The target was a SPOUT methyltransferase from Peptostreptococcaceae.

Target sequence: MNITIYQKRINNELFKPLKTEYINRIKKYCNINIQNEIFSIQNKQYFIRISKKANTISSTDFADKISSILTSGYSNIVFLTGDIISSHDDFEISVTKLKTSYEMEIIMLLEQIYRAFKINNNEVYHK

Starting nanobody (VHH), numbered sequentially along the chain rather than by an antibody scheme: EVQLVESGGGLVQPGGSLRLSCAASGRISSTNIMGWYRQAPGKGRELVAGINYGGSRTGYADSVKGRFTISRDNAKNTLYLQMNSLRPEDTAVYYCAFFLTPIISIENARPNYWGQGTLVTVSS

The predicted pose of the binder on its target:
């Protein structure tokens, strides 16, 4: 299973260690990358838009959503953030209704992806 | 197999407005994203605005946000760029762009087809 997060360019180095930490945690469960360049079109991609306008969902519902995408035959989940323009979105969620920096929103998304894998594998997520 | 023809360029005073058009022909589908690039003298091409087929997603470079509006008329296969509050730094050749990919970013997009360009000069 592949997860790609498309983000706009971030020049703030303060967030890089946190991004690296969560990416390393998630790598135990799937292939994950964050990029701002589109290299190729892959077959059977599921597009999830991250926006402040959308509804939030619980961590359990998010974990269930990821599981359902896999059982529907998708092997690629693509998270669209920022001003990324897509032909369509398959699903749209908000990580939080609170105003946050873009960089913090990416960190929160990564944490929720990691939590979703912990939930789906019946593992305890410690704080 | 997509042809793009821009029009509407010209000379305009600072603070003025212009509307660019791009007639698209050939193989066009509901998955195709379109955009406007510009190239100022001595600089590379930059994507200034993009729009998906249905218009539900648009994006703008920071340098043009609030001043430029991208739109498209799919019945006419025409892309538009409304440029308001023009500044001398907006002087460039403007290119219509067509994307076969289902996503693009303003920063790093690479179109599959280009038009020939239309010159916009903002000068007093």
């Amino acid at each position: 299973m592949n997860i790609t997060i498309y983000q706009k360019r971030i020049n703030n180095e303060l967030f890089k260690p946190l991004k690296t930490e969560y990416i390393n945690r998630i790598k135990k469960y799937c292939n994950i990358n964050i990029q701002n360049e589109i290299f190729s079109i892959q077959n059977k991609q599921y597009f999830i838009r991250i926006s402040k306008k959308a509804n939030t969902i619980s961590s359990t519902d998010f974990a269930d959503k990821i599981s359902s995408i896999l059982t529907s035959g998708y092997s690629n989940i693509v998270f669209l953030t920022g001003d990324i323009i897509s032909s369509h979105d398959d699903f749209e969620i908000s990580v939080t209704k609170l105003k946050t920096s873009y960089e913090m929103e990416i960190i929160m998304l990564l944490e929720q992806i990691y939590r979703a894998f912990k939930i789906n594998n019946n593992e305890v997520y410690h704080k | 197999e997509v042809q793009l023809v821009e029009s509407g360029g010209g000379l305009v005073q600072p603070g003025g407005s212009l509307r660019l058009s791009c007639a698209a022909s050939g193989r066009i589908s509901s998955t195709n994203i379109m955009g406007w690039y510009r190239q100022a003298p001595g600089k590379g091409r930059e994507l200034v605005a993009g729009i998906n087929y249905g218009g539900s997603r648009t994006g703008y470079a920071d340098s043009v946000k609030g001043r430029f509006t991208i739109s498209r008329d799919n019945a006419k296969n025409t892309l538009y760029l409304q440029m308001n509050s023009l500044r001398p730094e907006d002087t460039a050749v403007y290119y219509c762009a067509f994307f076969l990919t289902p996503i693009i970013s303003i920063e790093n997009a690479r179109p599959n087809y280009w038009g020939q360009g239309t010159l916009v000069t903002v000068s007093s």

All structures and effects described here are predictions from a structural model, plausible but not verified by experiment.

With P102K, the nanobody likely ranked alongside the parent sequence, here the starting design, as a binder. In the binder's CDR3, P102 had rested against target I41 and F47 and shared a backbone-to-backbone hydrogen bond with target S87. Lysine kept all of these, although neighbouring binder I103 lost its contact with target S86. The aliphatic stem of lysine could apparently stand in for the proline ring. The replacement was not kept.

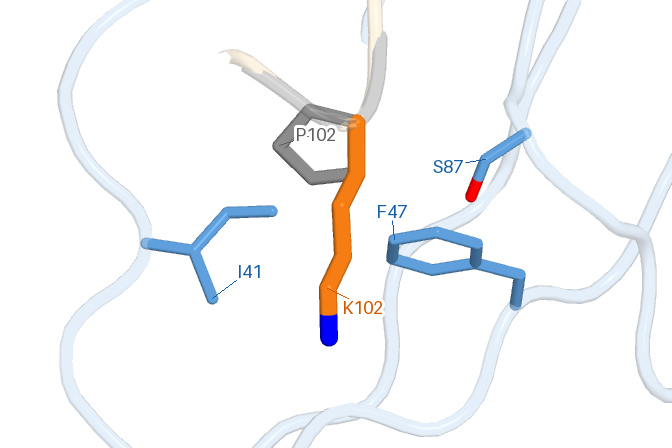
P102K is shown with target I41, F47 and S87, with the old side chain in gray, the new one in orange and the target residues in blue. Each close-up shows one of several predicted models, with close polar atoms joined by dashes; the text follows the consensus of the predictions, so the two can differ.

The next variant carried E107R, and the predicted verdict was destabilizing for binding. Binder E107, in CDR3, had lain against target R9, forming a salt bridge with its side chain and a hydrogen bond to its backbone. Arginine made no lasting contact with the target. Loss of the pairing with R9 was the probable cost, and E107 stayed.

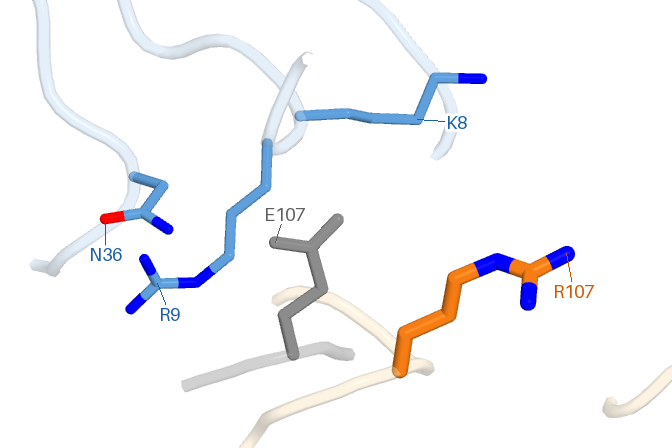
E107R is shown with target K8, R9 and N36.

Judged against the parent sequence, T58S conferred no appreciable change in predicted binding. Threonine at this CDR2 position only grazed target I85, and serine did the same. The methyl group that distinguishes them seemed to contribute little to the interface, and the parent sequence was left as it was.

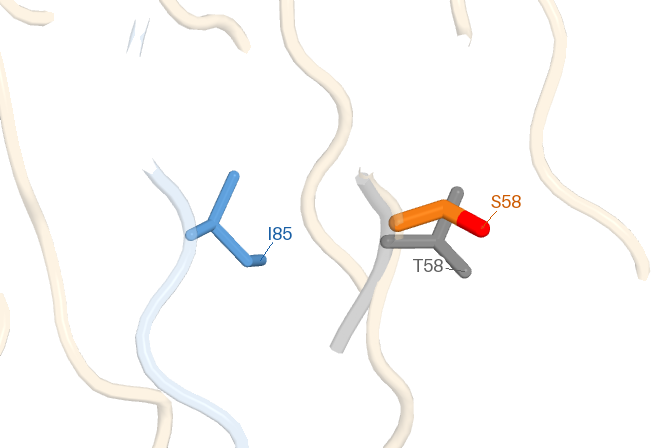
T58S is shown with target I85.

With N52S, the nanobody likely ranked below the parent sequence as a binder. N52, in the binder's CDR2, had made a hydrogen bond to the backbone of target S86. Serine lost that bond and sat against target S87 instead. Though also polar, it was presumably too short to reach the same backbone partner. N52 was retained.

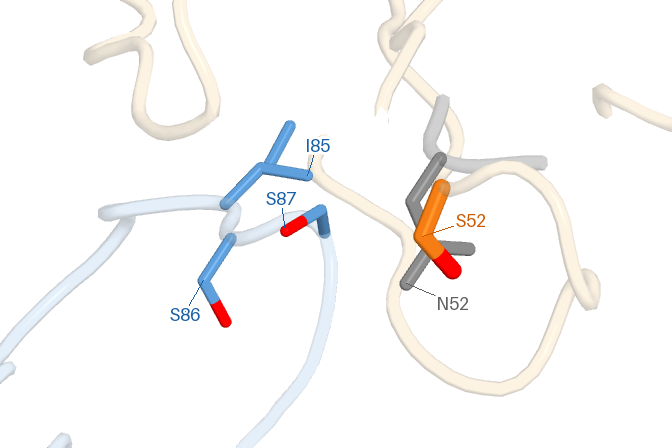
N52S is shown with target I85, S86 and S87.

For the variant R57L, the computed verdict was destabilizing for binding. Binder R57, in CDR2, had formed salt bridges with target D89 and E92 while lying against target R49, despite their like charges. Leucine only brushed target R49, I85, S86 and D89. Binder N52 also lost its hydrogen bond to target S86, and binder N108 its contact with target E37. The result suggested that pairing with the acidic residues outweighed any repulsion from R49, and the arginine was kept.

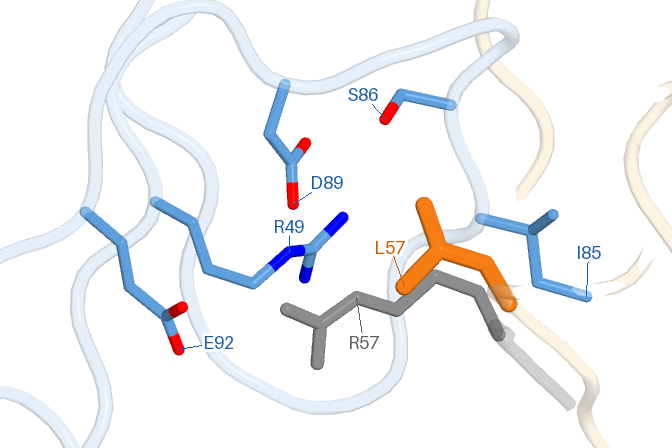
R57L is shown with target R49, I85, S86, D89 and E92.

Compared with the parent sequence, E107M conferred diminished binding in the model. Methionine, like arginine before it, found no stable hold on the target, and the salt bridge, backbone hydrogen bond and packing with target R9 all disappeared. Because a neutral side chain also did worse, charge repulsion alone could not account for both results. The glutamate's own interactions appeared to matter, and it remained in place.

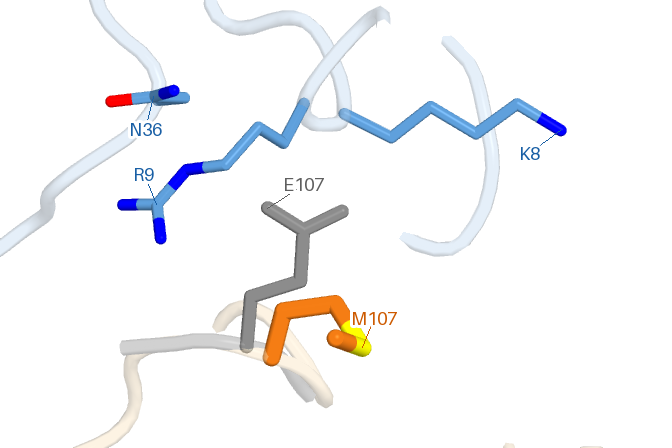
E107M is shown with target K8, R9 and N36.

With G50I, the binder was predicted to rank below the parent sequence. G50, in CDR2, had made only glancing contact with target I85. Isoleucine packed against that residue, but binder I104 lost its own packing on I85, and binder I103 lost contact with target S86. The added bulk may have competed with CDR3 for the same surface, so that a new contact came at the expense of established ones. The glycine stayed.

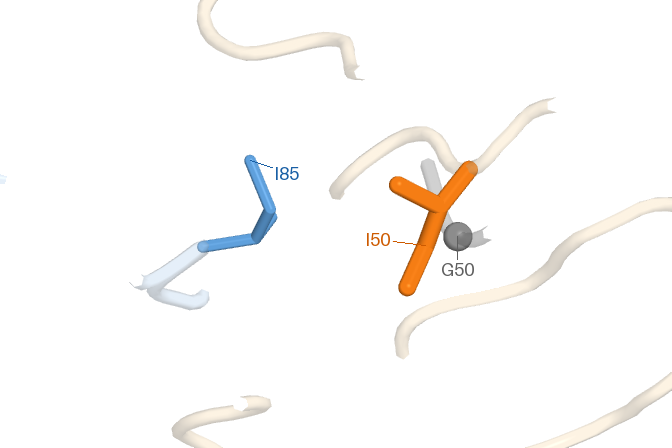
G50I is shown with target I85.

The replacement S105I was modelled as stabilizing for binding. Serine at this CDR3 position had scarcely reached target N36, I38 and I84, whereas isoleucine packed against all of them. A larger, branched nonpolar side chain plausibly filled space beside the target's isoleucines that serine had left open. Binder N108 lost its contact with target E37, apparently an affordable price. The S105I variant became the parent sequence.

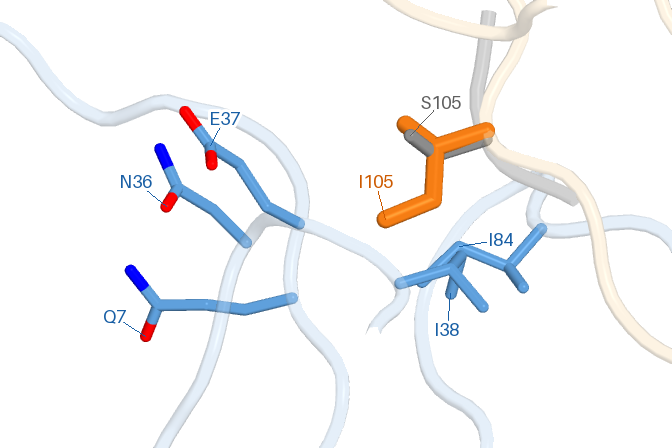
S105I is shown with target Q7, N36, E37, I38 and I84.

Judged against the new parent sequence, I104G conferred greatly diminished predicted binding. Binder I104, in CDR3, had held target I85 through both side-chain packing and a hydrogen bond between their backbones. The variant could not be placed reliably on the target, so its contacts were unknown. Glycine removed the packing side chain and may also have loosened the backbone that supplied the hydrogen bond. The replacement was discarded.

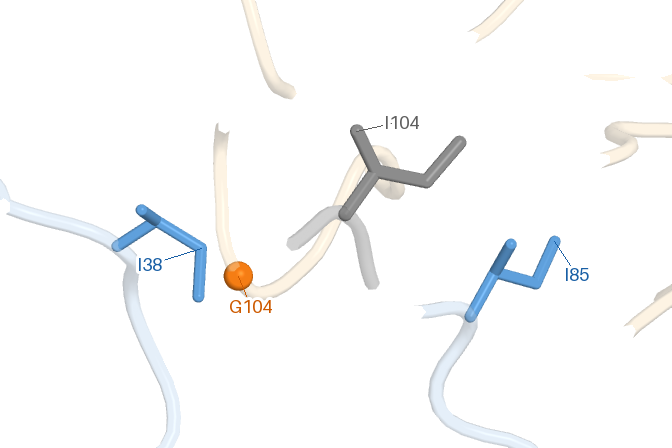
I104G is shown with target I38 and I85, with the variant laid onto the earlier design's pose.

With S30R, the nanobody likely ranked level with the parent sequence as a binder. S30, in CDR1, had only skimmed target S87, and the much longer arginine engaged it no further. The position seemed too peripheral for the extra length or charge to matter, and the replacement was not carried forward.

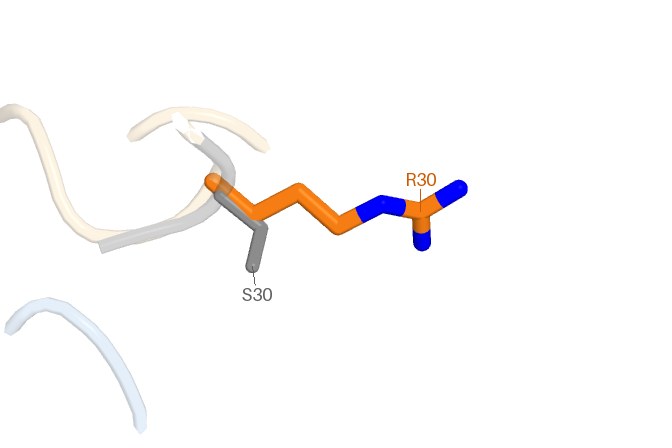
S30R is shown with no target residue close enough to be drawn.

The change in the next variant was N108L, and the predicted verdict was strongly destabilizing for binding. N108, in the binder's CDR3, had made a hydrogen bond to the backbone of target N36. Leucine still touched N36 but, though similar in size, had no polar group with which to make that bond. Adjacent binder E107 also lost its packing on target R9 and its hydrogen bond to the R9 backbone. The bond from position 108 may therefore have helped to hold this part of the loop in place. N108 was retained.

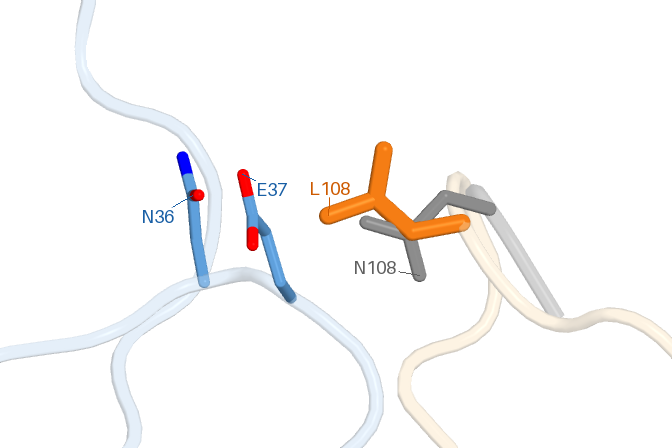
N108L is shown with target N36 and E37.

Set against the parent sequence, N108S conferred essentially no change in computed binding. Serine preserved the hydrogen bond that asparagine had made to the backbone of target N36. Read together with the leucine variant, this suggested that hydrogen bonding mattered more than side-chain size at binder position 108. The parent sequence was unchanged.

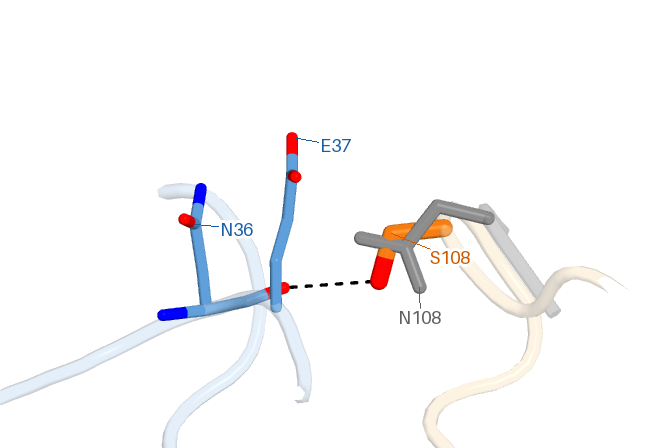
N108S is shown with target N36 and E37.

With R57Q, the nanobody likely fell below the parent sequence as a binder. Glutamine made hydrogen bonds to target R49, S86 and D89, including the S86 backbone, but gave up the salt bridges to target D89 and E92. Binder I33 also lost contact with target S87. Both a nonpolar and a neutral polar replacement had now done worse here, which pointed to the positive charge as the useful feature. R57 stayed.

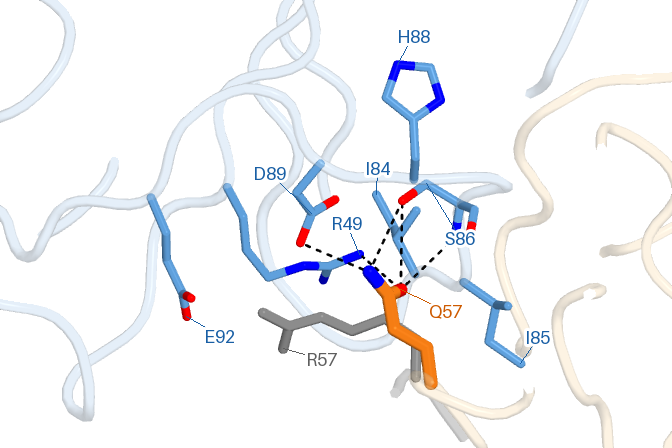
R57Q is shown with nearby target residues, including R49, S86, D89 and E92.

P102K was then made in the parent sequence carrying S105I, and the computed verdict was stabilizing for binding. In this background, binder P102 had packed against target F47 and shared a backbone hydrogen bond with target S87. Lysine kept both and added packing on S87, while binder E107 gained a hydrogen bond to target N36. The lysine formed no salt bridge, so the benefit may have come from a better seated loop. The same replacement had been neutral before S105I, suggesting that its value depended on the rest of CDR3. P102K/S105I became the parent sequence.

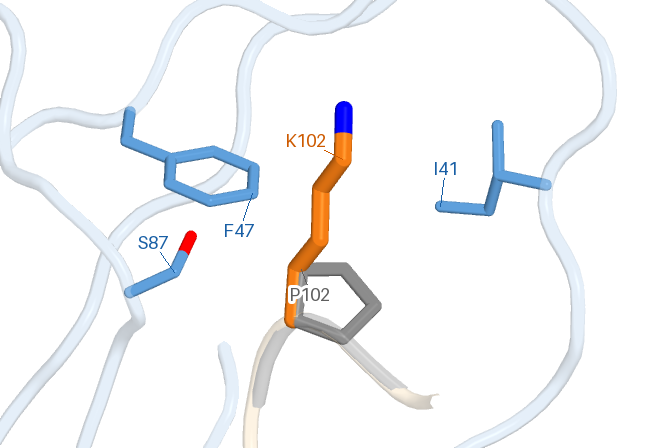
P102K is shown with target I41, F47 and S87.

Judged against this parent sequence, I105H conferred sharply diminished binding in the model. Binder I105 had packed against target N36, I38 and I84. Histidine still met I38 and I84, and exchanged the packing on N36 for a hydrogen bond to its backbone. Elsewhere, binder E107 lost its packing on target K8 and R9, and binder R57 its contact with target I85. The flat, polar ring probably suited this patch less well than isoleucine and disturbed other contacts. I105 was kept.

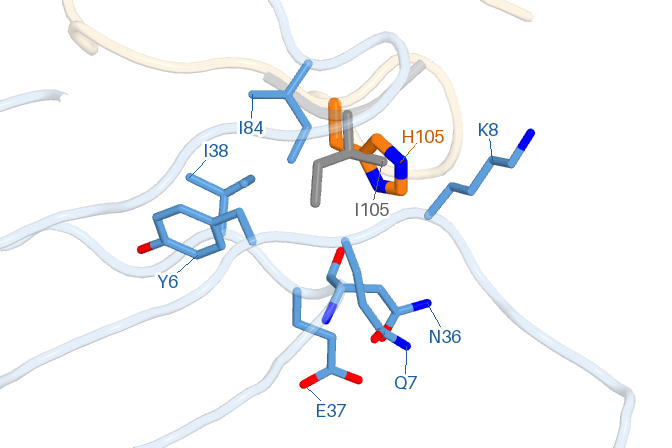
I105H is shown with nearby target residues, including K8, N36, I38 and I84.

With I33Q, the binder was predicted to rank far below the parent sequence. I33, in CDR1, had lain across target I85, S86 and S87, whereas glutamine kept only the contact with S87. Binder E107 lost its packing on target R9 and its hydrogen bonds to the R9 backbone and to target N36. New contacts from binder I105 to target Y6 and from binder N108 to target E37 did not compensate. Nonpolar packing at position 33 seemed to help seat the wider interface, and the replacement was dropped.

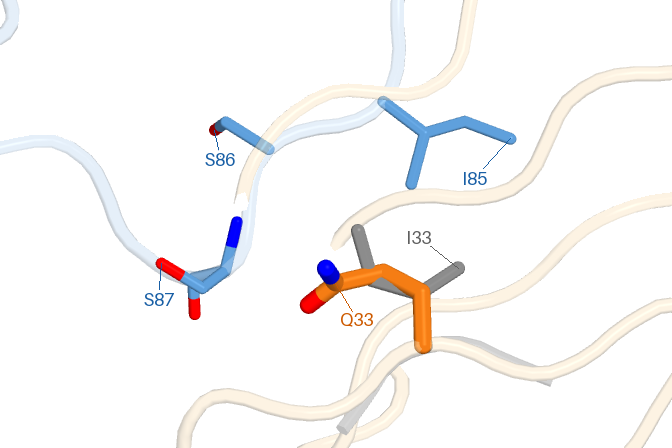
I33Q is shown with target I85, S86 and S87.

The best design overall was P102K/S105I. It was predicted to bind far better than the starting nanobody, and its interface was modelled with confidence.

Final sequence: EVQLVESGGGLVQPGGSLRLSCAASGRISSTNIMGWYRQAPGKGRELVAGINYGGSRTGYADSVKGRFTISRDNAKNTLYLQMNSLRPEDTAVYYCAFFLTKIIIIENARPNYWGQGTLVTVSS

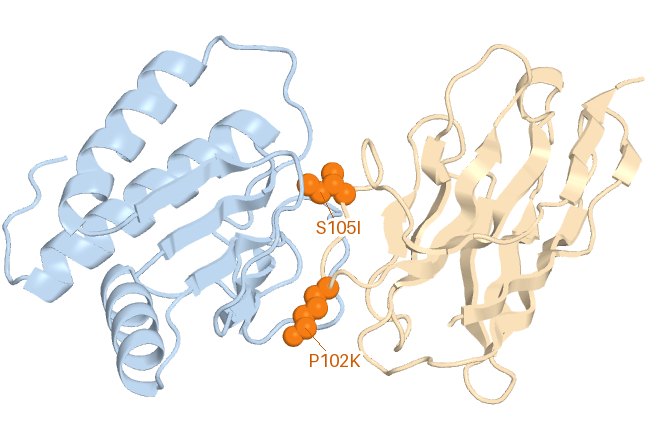
The whole final complex is shown with the target in pale blue, the binder in pale orange and the side chains changed by P102K/S105I as orange spheres.

Taken together, the predictions favored a binder with a nonpolar run in CDR3. Binder I103 covered target Y6, I38, F47 and L80, binder I104 and I106 met target I85, and binder I105 packed on target N36, I38 and I84, although positions 103 and 106 were never varied. Backbone hydrogen bonds from binder positions 102 and 104 fastened this run to target S87 and I85, and binder I33 lay against the same target loop. Isoleucine was the best side chain tried at position 105, and with it in place, lysine was preferred to proline at 102.

Around that core, the predictions favored well-matched polar groups on the binder: a positive side chain at 57 for target D89 and E92, glutamate at 107 beside target K8, R9 and N36, asparagine at 52 for the target S86 backbone, and asparagine or serine at 108 for the target N36 backbone. Binder framework residue K65 also formed a salt bridge with target D83, though its contribution was untested. The changes to avoid most were glycine at 104, histidine at 105, glutamine at 33 and leucine at 108. The predictions also disfavored giving up the charge at 57 or 107, shortening the side chain at 52, and adding bulk at 50, beside a target surface that CDR3 already covered.